# Side-chain substitutions in a minibinder against an archaeal PIN-domain protein

The target was an archaeal nucleic acid-binding protein containing a PIN domain.

Target sequence: MHKEYIMKAIPDSCTLIYLITAGLWDVSLQIFDEIWIGEIVYFESVEKGKEEQKSDAIILERRIEESSSIKIKELEDRGNYEKEKLYFVGPGETNVYKIASQNKDLVAITSDRAAYKKFVKRGVNIMRSDEILLAGFKKGAISFEEFTDSLIRLRSVGGTTEERIAFLIKKALEVLK

Starting binder: EIDLSNFTDEDLQIIAAELVRELFSAISASSGSRSKSSLREMAQSIEERARNGEPKEVFKEFFNSIDDDDRVSELLRNL

Backbone model:
């Protein structure tokens, strides 16, 4: 058995919604051995979305319940959480940071540029939501056509930009051969 | 810098058509919003120049203009 990297992810609320709305759920399950969802993120994406009668929240709840690799993580240190909340923009970002900072084998996932920079500055392992597609392509989980089609779908729901699509296609071509 | 030496001109023409179609579709789908005209113009130029038999030079010029990201390169190395 050669060296294998076990990838465990902790996505923010927007990323979870993108996984549903852009059709990336199954790709993410092929890339990550575990997906951790902080309880604040779960509240924002599932419970709050259901209260607002958003269909993506209902679908997300079902997909979470169906998937054995999904782990819901309770908030363990509320006092420290409130301190970090003032540093980050919102409660979901703070929830992701808190858990990721305590578990160095996790990769946080966000599409928010400000959150991304803060996580990098604080030493959190981080990737952007659109990089899930690049990882899926590299691992052979999706074809080049599926990769480009999925990037366009992700763009249409706000999860990436044209500039990033061009960059990610560049990186995908470097993977070919 | 991207290495295209292992791609035939036909491969690059197919990739160029897919790239331009997908990027142009995404730009069109955001109707009513201000788009980045330089990327749109480059995408159209890619299709025209690739169709006219210059795909390697077009792709090389386009992709060399895009800044790299060490974190993404590291991600790819660890997969």
């Amino acid at each position: 058995m050669h060296k294998e990297y076990i990838m465990k992810a902790i996505p923010d609320s927007c990323t979870l919604i993108y996984l549903i709305t852009a059709g990336l759920w199954d790709v993410s399950l092929q890339i990550f051995d575990e997906i951790w969802i902080g309880e604040i993120v779960y509240f924002e994406s599932v419970e709050k979305g259901k209260e607002e009668q958003k269909s993506d929240a209902i679908i997300l709840e079902r997909r979470i319940e169906e998937s054995s690799s999904i782990k819901i993580k309770e908030l363990e240190d509320r006092g420290n959480y409130e301190k970090e909340k003032l540093y980050f923009v919102g409660p979901g970002e703070t929830n992701v940071y808190k858990i990721a900072s305590q578990n160095k084998d996790l990769v946080a996932i966000t599409s928010d540029r400000a959150a991304y920079k803060k996580f990098v500055k604080r030493g959190v392992n981080i990737m952007r939501s659109d990089e899930i597609l690049l990882a899926g392509f590299k691992k052979g989980a999706i074809s080049f056509e599926e990769f480009t089609d999925s990037l366009i779908r992700l763009r249409s729901v706000g999860g990436t930009t044209e500039e990033r699509i061009a960059f990610l296609i560049k990186k995908a071509l470097e993977v070919l051969k | 810098e991207i290495d295209l030496s292992n791609f035939t001109d036909e491969d690059l023409q197919i990739i160029a058509a897919e790239l331009v179609r997908e990027l142009f579709s995404a730009i069109s789908a955001s109707s009513g919003s201000r788009s980045k005209s330089s990327l749109r113009e480059m995408a159209q130029s890619i299709e025209e120049r690739a169709r006219n038999g210059e795909p390697k030079e077009v792709f090389k010029e386009f992709f060399n203009s895009i800044d790299d990201d060490d974190r993404v390169s590291e991600l790819l190395r660890n997969l």

All structures and binding effects described here were computed, not measured.

Trial 1. Lys36Ala + Phe62Leu + Arg71Ser lowered predicted affinity relative to the starting binder, which remained the baseline. Phe62 had rested against the target's Ala166 and Arg71 against its Val120, while Lys36 had no lasting partner. Shorter side chains may have left these surfaces uncovered, but the variant could not be placed reliably on the target.

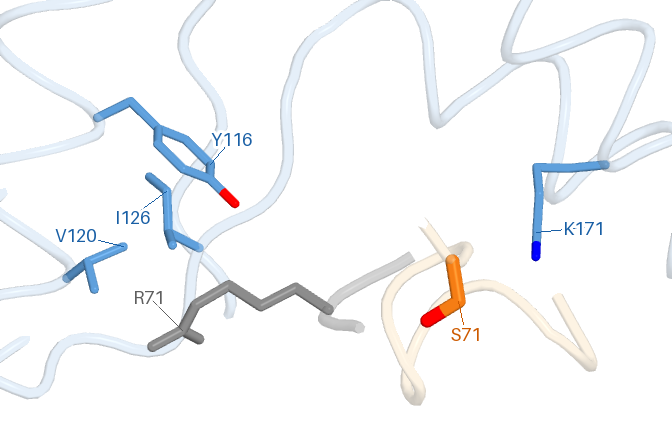
Arg71Ser on the baseline pose near target Tyr116, Val120 and Ile126, with the old side chain gray, the new one orange and target residues blue. Throughout, dashed lines are the polar contacts of just the one model drawn; some don't hold up in repeat predictions, and the text doesn't count them.

Trial 2. With Glu1Tyr + Glu22His, the modelled interaction became weaker. Glu1 had made no persistent contact, whereas Glu22, in binder helix 1, lay against target Ile152 and near the like-charged Asp149. Histidine removed that negative charge, yet the pair gave no benefit, and no dependable pose emerged to show why.

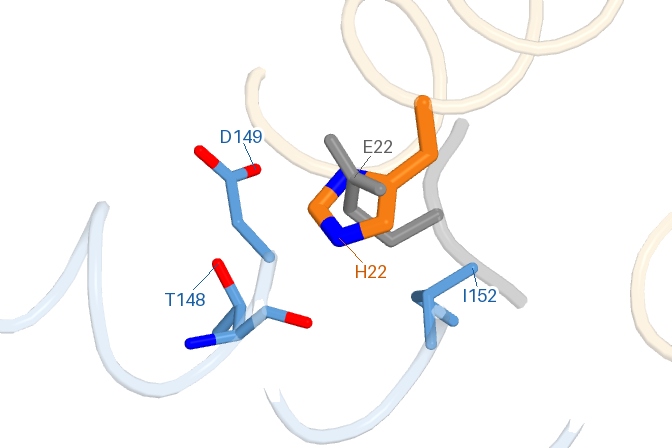
Glu22His near target Thr148, Asp149 and Ile152.

Trial 3. Arg71Phe + Leu75Gln was predicted to destabilize the complex. Both positions lie in binder helix 4, where Arg71 had touched target Val120 and Leu75 target Met127. Polar glutamine may suit a methionine neighbour less well than leucine does, although the new arrangement was uncertain.

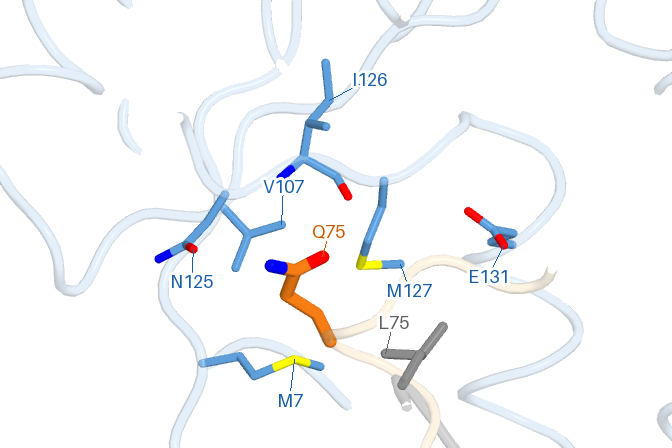
Leu75Gln near target Ile126, Met127 and Glu131.

Trial 4. Predicted affinity decreased with Leu39Met + Asp68Ser + Val72Ile. In the baseline, Leu39 met the target's Glu162, the loop residue Asp68 formed a salt bridge to its Lys171, and Val72 nestled against its Glu131, Phe167 and Lys171. Serine cannot supply that charge pairing, a plausible cost, but the variant's binding mode was unresolved.

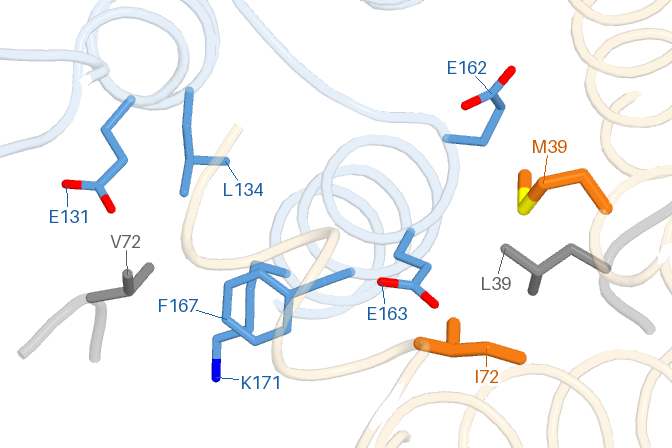
Val72Ile and Leu39Met on the baseline pose, with target Glu131, Glu162, Phe167 and Lys171.

Trial 5. Val72Leu + Leu76Ile weakened the modelled interaction. Leu76, roughly a turn beyond Val72 in helix 4, had fitted against target Leu134, Lys138, Lys171 and Val175. Both substitutions kept hydrophobic character but altered branching, suggesting that shape mattered here. No trustworthy pose was available to confirm this.

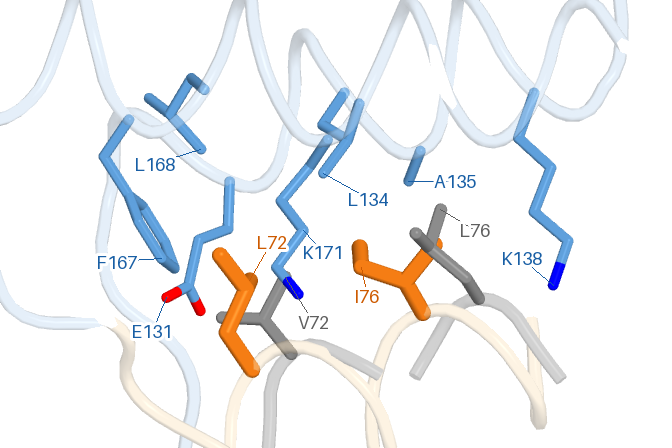
Leu76Ile and Val72Leu near target Leu134, Lys138, Phe167 and Lys171.

Trial 6. Asp11Glu + Ala29Leu increased predicted affinity and became the baseline. Neither helix 1 position had engaged the target steadily, and Glu11 still did not, but Leu29 now reached target Ser156. Binder Glu22 also gained contact with target Thr148, and binder Ser30 a hydrogen bond to target Glu162, while the binder's Ala26 and Leu75 left the target's Ile152 and Met127, respectively. Leucine's longer reach probably extended the interface, though it was not tested alone.

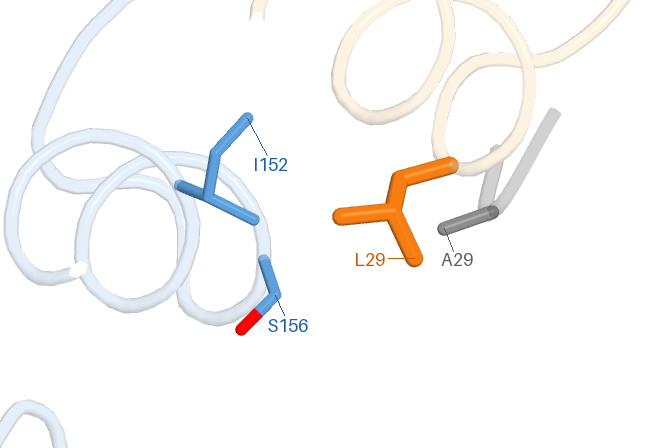
Ala29Leu near target Ile152 and Ser156.

Trial 7. A large decrease in predicted affinity followed Arg71Asp + Asn78Leu. Asn78 had only grazed target Tyr5, while Arg71 had leaned on target Val120. Aspartate is shorter than arginine and adds negative charge beside the binder's acidic Asp68, Asp69 and Asp70. Either property could have hurt, but the variant lacked a reliable pose.

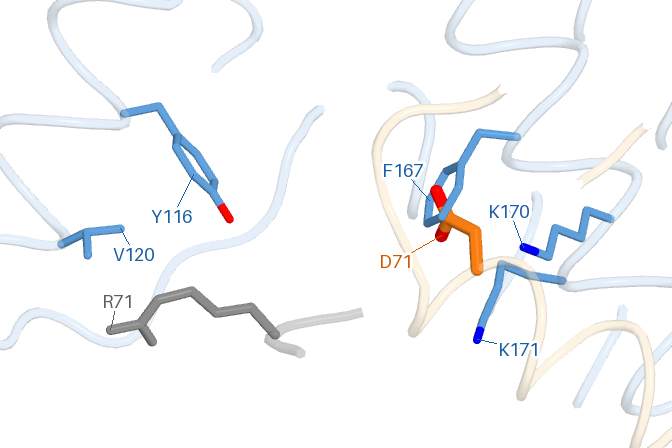
Arg71Asp on the baseline pose near target Tyr116, Val120 and Phe167.

Trial 8. Glu22Phe + Phe63Tyr was predicted to destabilize the complex greatly. Glu22 had contacted target Thr148 and Ile152. Phe63, in helix 3, had covered target Lys170 and Leu173, with a backbone hydrogen bond to that lysine. A bulky ring at position 22 or an added hydroxyl at 63 might have disturbed the fit, but the new contacts could not be established.

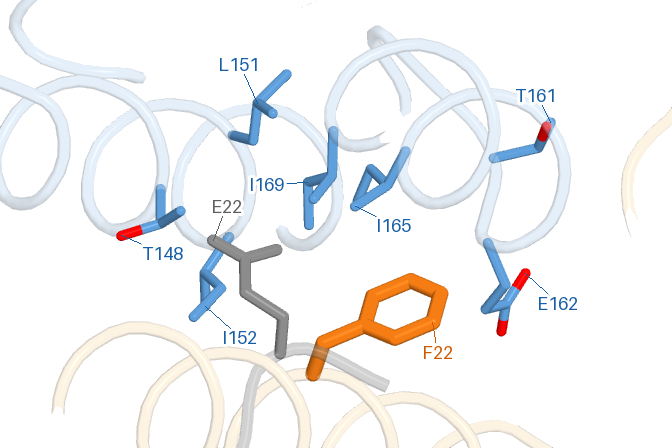
Glu22Phe near target Thr148, Ile152, Ile165 and Ile169.

Trial 9. Glu22Val + Ala26Leu + Ser30Thr made the modelled interaction much stronger, and all three were carried forward. Val22 kept the contacts with target Thr148 and Ile152 without placing a negative charge near target Asp149. Ala26 had touched only the target's Glu162, whereas Leu26 also reached its Arg155 and Ile165. Thr30 merely brushed Arg155 and Glu162, to which Ser30 had hydrogen-bonded. Binder Glu18 and Leu29 gained contacts with target Thr148 and Arg155, respectively. Fuller nonpolar packing along helix 1 appeared to outweigh the lost hydrogen bonds, although the individual contributions were not separated.

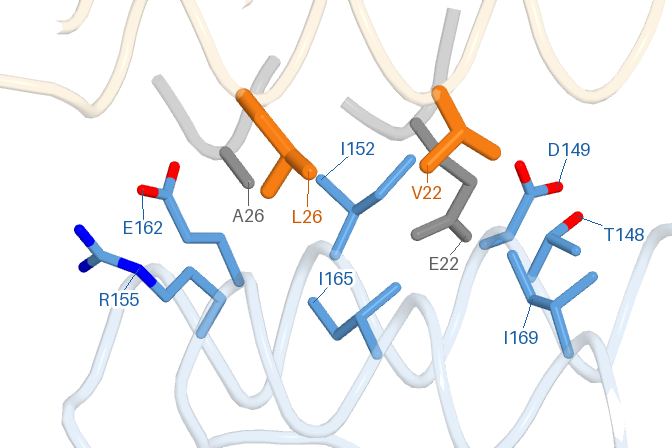
Glu22Val and Ala26Leu near target Thr148, Ile152, Arg155, Glu162 and Ile165.

Trial 10. Predicted affinity fell sharply with Phe7Met + Leu26Ile. Phe7, in the binder's N-terminal loop, had lain across target Leu173 and Leu176, but methionine only skimmed Leu176. Ile26 retained the target's Glu162 and lost its Arg155 and Ile165. Isoleucine branches closer to the backbone than leucine and probably could not fill the same space. Packing thus thinned at both sites.

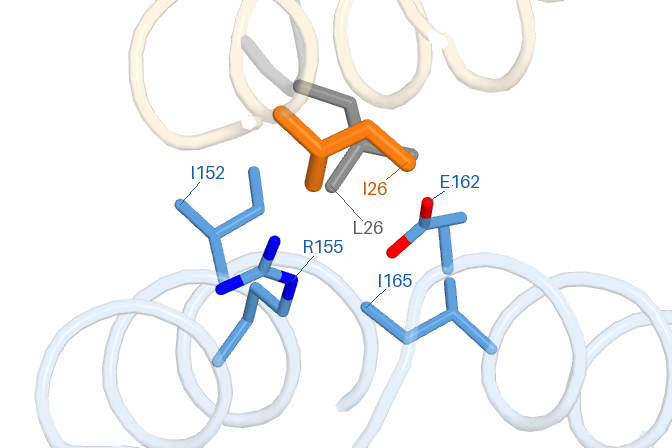
Leu26Ile near target Ile152, Arg155, Glu162 and Ile165.

Trial 11. Phe62Tyr + Asp70Ala was predicted to stabilize the complex and gave the new baseline. Tyr62 rested on target Ala166 just as phenylalanine had, and position 70 made no steady contact before or after. The contacts therefore did not explain the gain. Alanine may have favored helix 4 or eased repulsion among neighbouring binder aspartates.

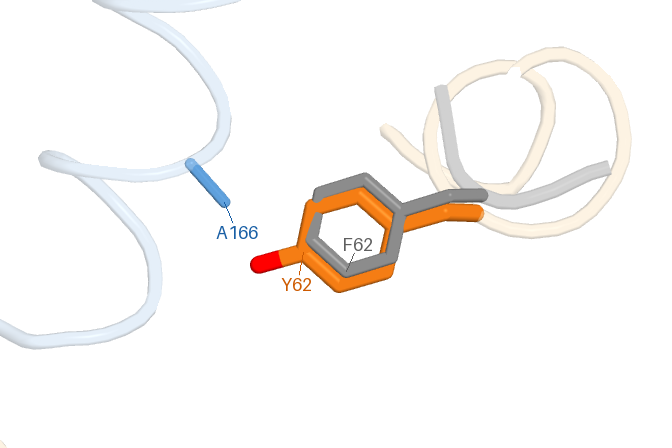
Phe62Tyr beside target Ala166.

Trial 12. The modelled interaction became far weaker with Ile66Val + Asp69Val + Leu76Ala. In the loop before helix 4, Ile66 had packed against target Ala166 and Phe167, and Asp69 had touched Phe167 and formed a salt bridge with target Arg128. The substitutions removed that charge and trimmed hydrophobic bulk at positions 66 and 76, probably weakening several supports at once. The variant had no well-defined placement.

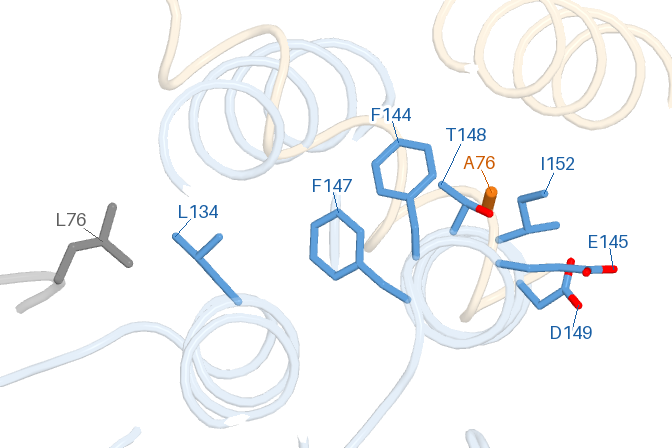
Leu76Ala on the baseline pose, with target Leu134, Phe144, Thr148 and Ile152.

Trial 13. Ile2Leu + Gly32Asp + Leu76Ala reduced predicted affinity. Leu2 added the target's Lys170 and Glu174 to the existing Leu173 contact, and position 32 remained uninvolved. Ala76 kept the backbone hydrogen bond to target Lys138, but traded leucine's packing around target Leu134 and Val175 for Met127 and Glu131. Binder Ser73 gained hydrogen bonds, while Asp69 lost its salt bridge to target Arg128. Helix 4 seemed to settle differently without the large side chain.

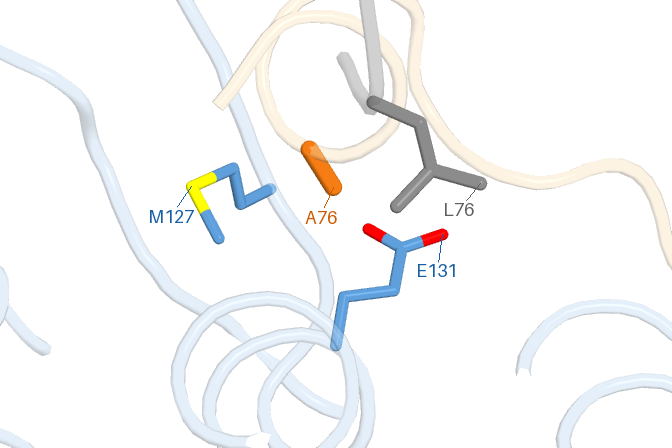
Leu76Ala near target Met127 and Glu131, with the baseline binder laid onto the new pose.

Trial 14. Ile66Val + Asp69Ala greatly decreased predicted affinity. The new pose was uncertain, but valine offers less surface to target Ala166 and Phe167, and alanine cannot pair with target Arg128. Because Leu76 was intact, changing these two loop residues was sufficient for a large loss, although their shares remained unknown.

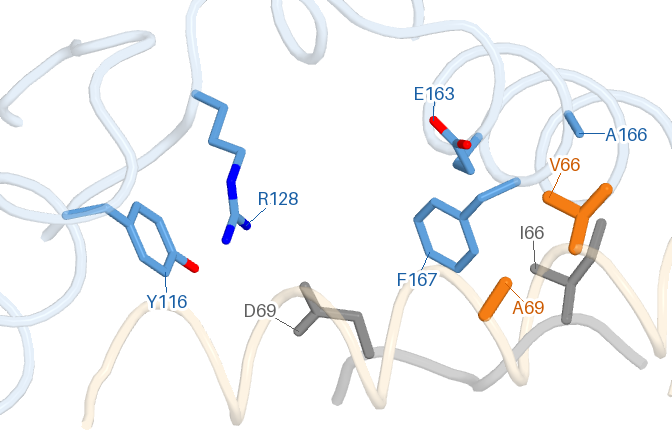
Ile66Val and Asp69Ala on the baseline pose near target Arg128, Ala166 and Phe167.

Trial 15. With Ser25Thr + Arg71Gln, the complex was predicted to be less stable. Thr25 preserved serine's contact with target Ile152. Position 71 left target Val120 and made a backbone hydrogen bond to target Arg128. Binder Ser73 gained hydrogen bonds too, but Tyr62 left target Ala166, Ile66 lost its backbone bond to target Lys170, and Asp68 lost its salt bridge to target Lys171. The new polar contacts apparently did not compensate.

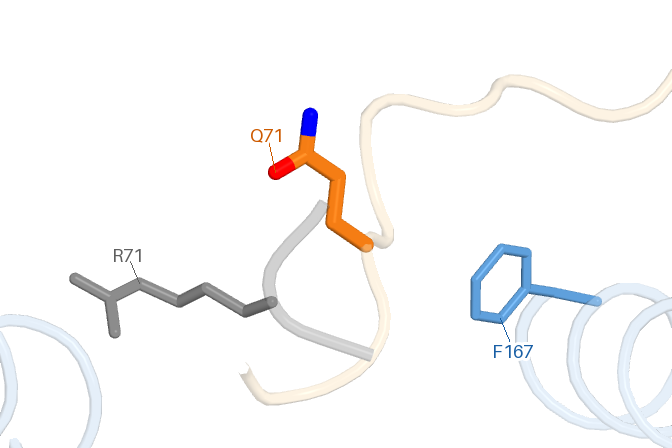
Arg71Gln with target Phe167, showing the baseline binder laid onto the new pose.

Trial 16. Glu1Ser + Asn6Leu + Asp69Val weakened the modelled interaction substantially. Glu1 had no regular partner and Asn6 scarcely reached target Lys177, so the lost charge pairing between Asp69 and target Arg128 was the likeliest cause, this time with Ile66 intact. No dependable pose was obtained to support that inference.

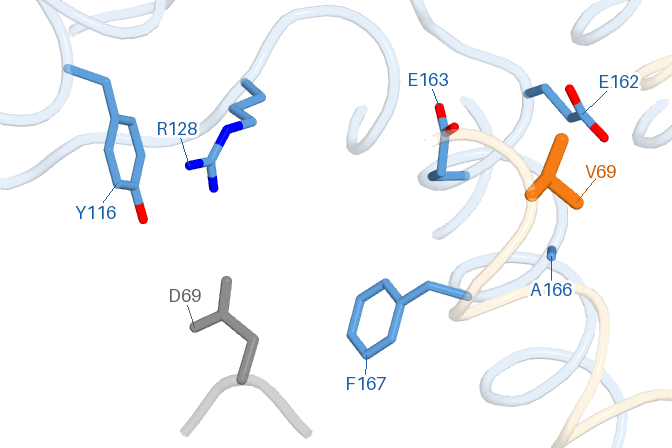
Asp69Val on the baseline pose near target Tyr116, Arg128 and Phe167.

Trial 17. Predicted affinity declined with Phe7Met + Leu76Val. Phe7 had contacted target Leu176 and Lys177, whereas Met7 only brushed the latter. Val76 kept the target's Leu134 and the backbone bond to its Lys138, but shifted from Lys171 and Val175 toward Met127, Glu131 and Ala135. Binder Asp69 lost target Arg128 and Phe167. As in trial 13, a smaller residue at 76 accompanied what looked like a reseating of helix 4.

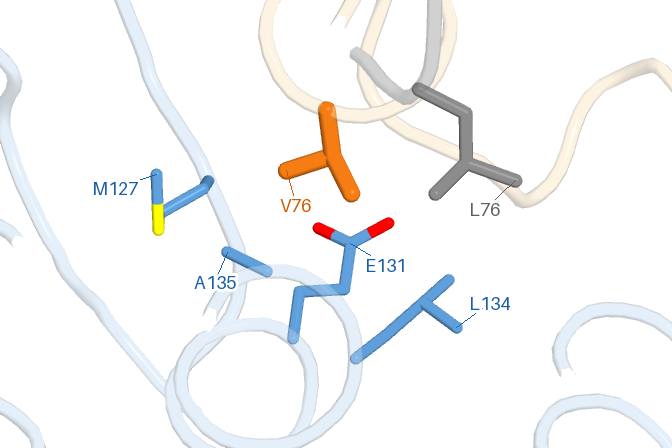
Leu76Val near target Met127, Glu131, Leu134 and Ala135, with the baseline binder laid onto the new pose.

Trial 18. Phe63Tyr + Asp69Glu was predicted to destabilize the complex severely. The binder shifted, and Tyr63 met the target's Phe167 and Lys170, giving up its Ile169 and Leu173 and the backbone bond to Lys170. Glu69 exchanged target Arg128 for salt bridges with target Lys170 and Lys171, close to the like-charged Glu174. Retaining the charge was not enough in this pair, suggesting that aspartate's length, phenylalanine's nonpolar tip, or both helped position the binder.

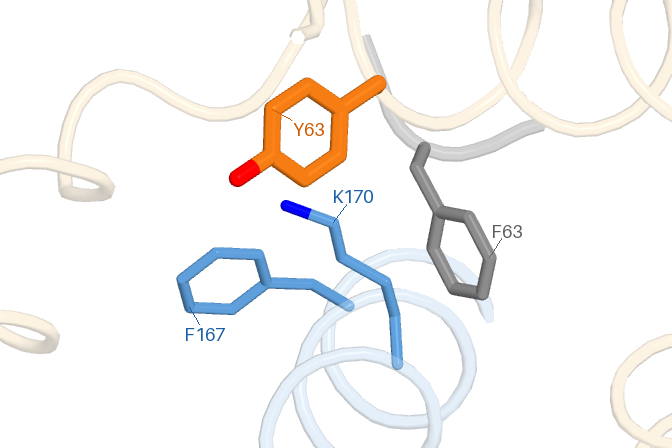
Phe63Tyr near target Phe167 and Lys170, with the baseline binder laid onto the new pose.

The best design came from trial 11 and carried Asp11Glu + Glu22Val + Ala26Leu + Ala29Leu + Ser30Thr + Phe62Tyr + Asp70Ala. Its interface was modelled with confidence, and its predicted affinity was far above that of the starting binder.

Final binder: EIDLSNFTDEELQIIAAELVRVLFSLISLTSGSRSKSSLREMAQSIEERARNGEPKEVFKEYFNSIDDDARVSELLRNL

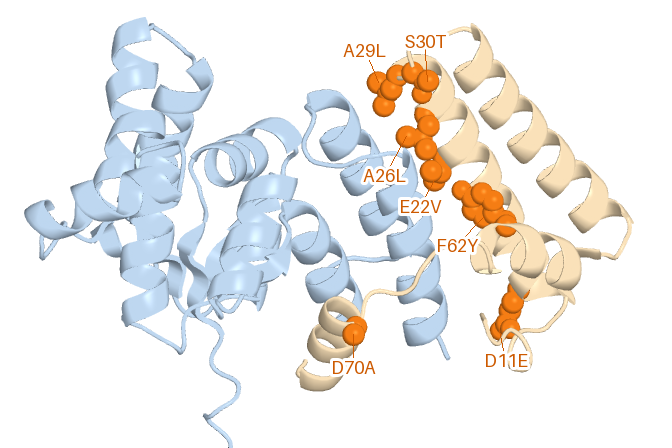
The final complex, with the target pale blue, the binder pale orange and side chains differing from the start as orange spheres.

Against this target, the predictions favored aliphatic side chains along binder helix 1: Val22 against target Thr148 and Ile152, Leu26 against Arg155 and Glu162, and Leu29 against Arg155 and Ser156. They also favored keeping binder Phe7, Phe63 and Ile66 over the target's C-terminal helix, an aromatic ring at 62 beside target Ala166, and Val72 and Leu76 in helix 4, the latter against target Leu134 and Val175. The preferred charge pairs joined binder Asp68 to target Lys171 and binder Asp69 to target Arg128.

The predictions disfavored every variant that replaced Asp69, Arg71 or Leu76, as well as those with methionine at 7, histidine or phenylalanine at 22, isoleucine at 26, tyrosine at 63 or valine at 66. Since substitutions always came in combination, these preferences are inferences. Overall, they favored filling space along helix 1 while preserving side-chain shape and charge at the contacts from Phe63 through Leu76.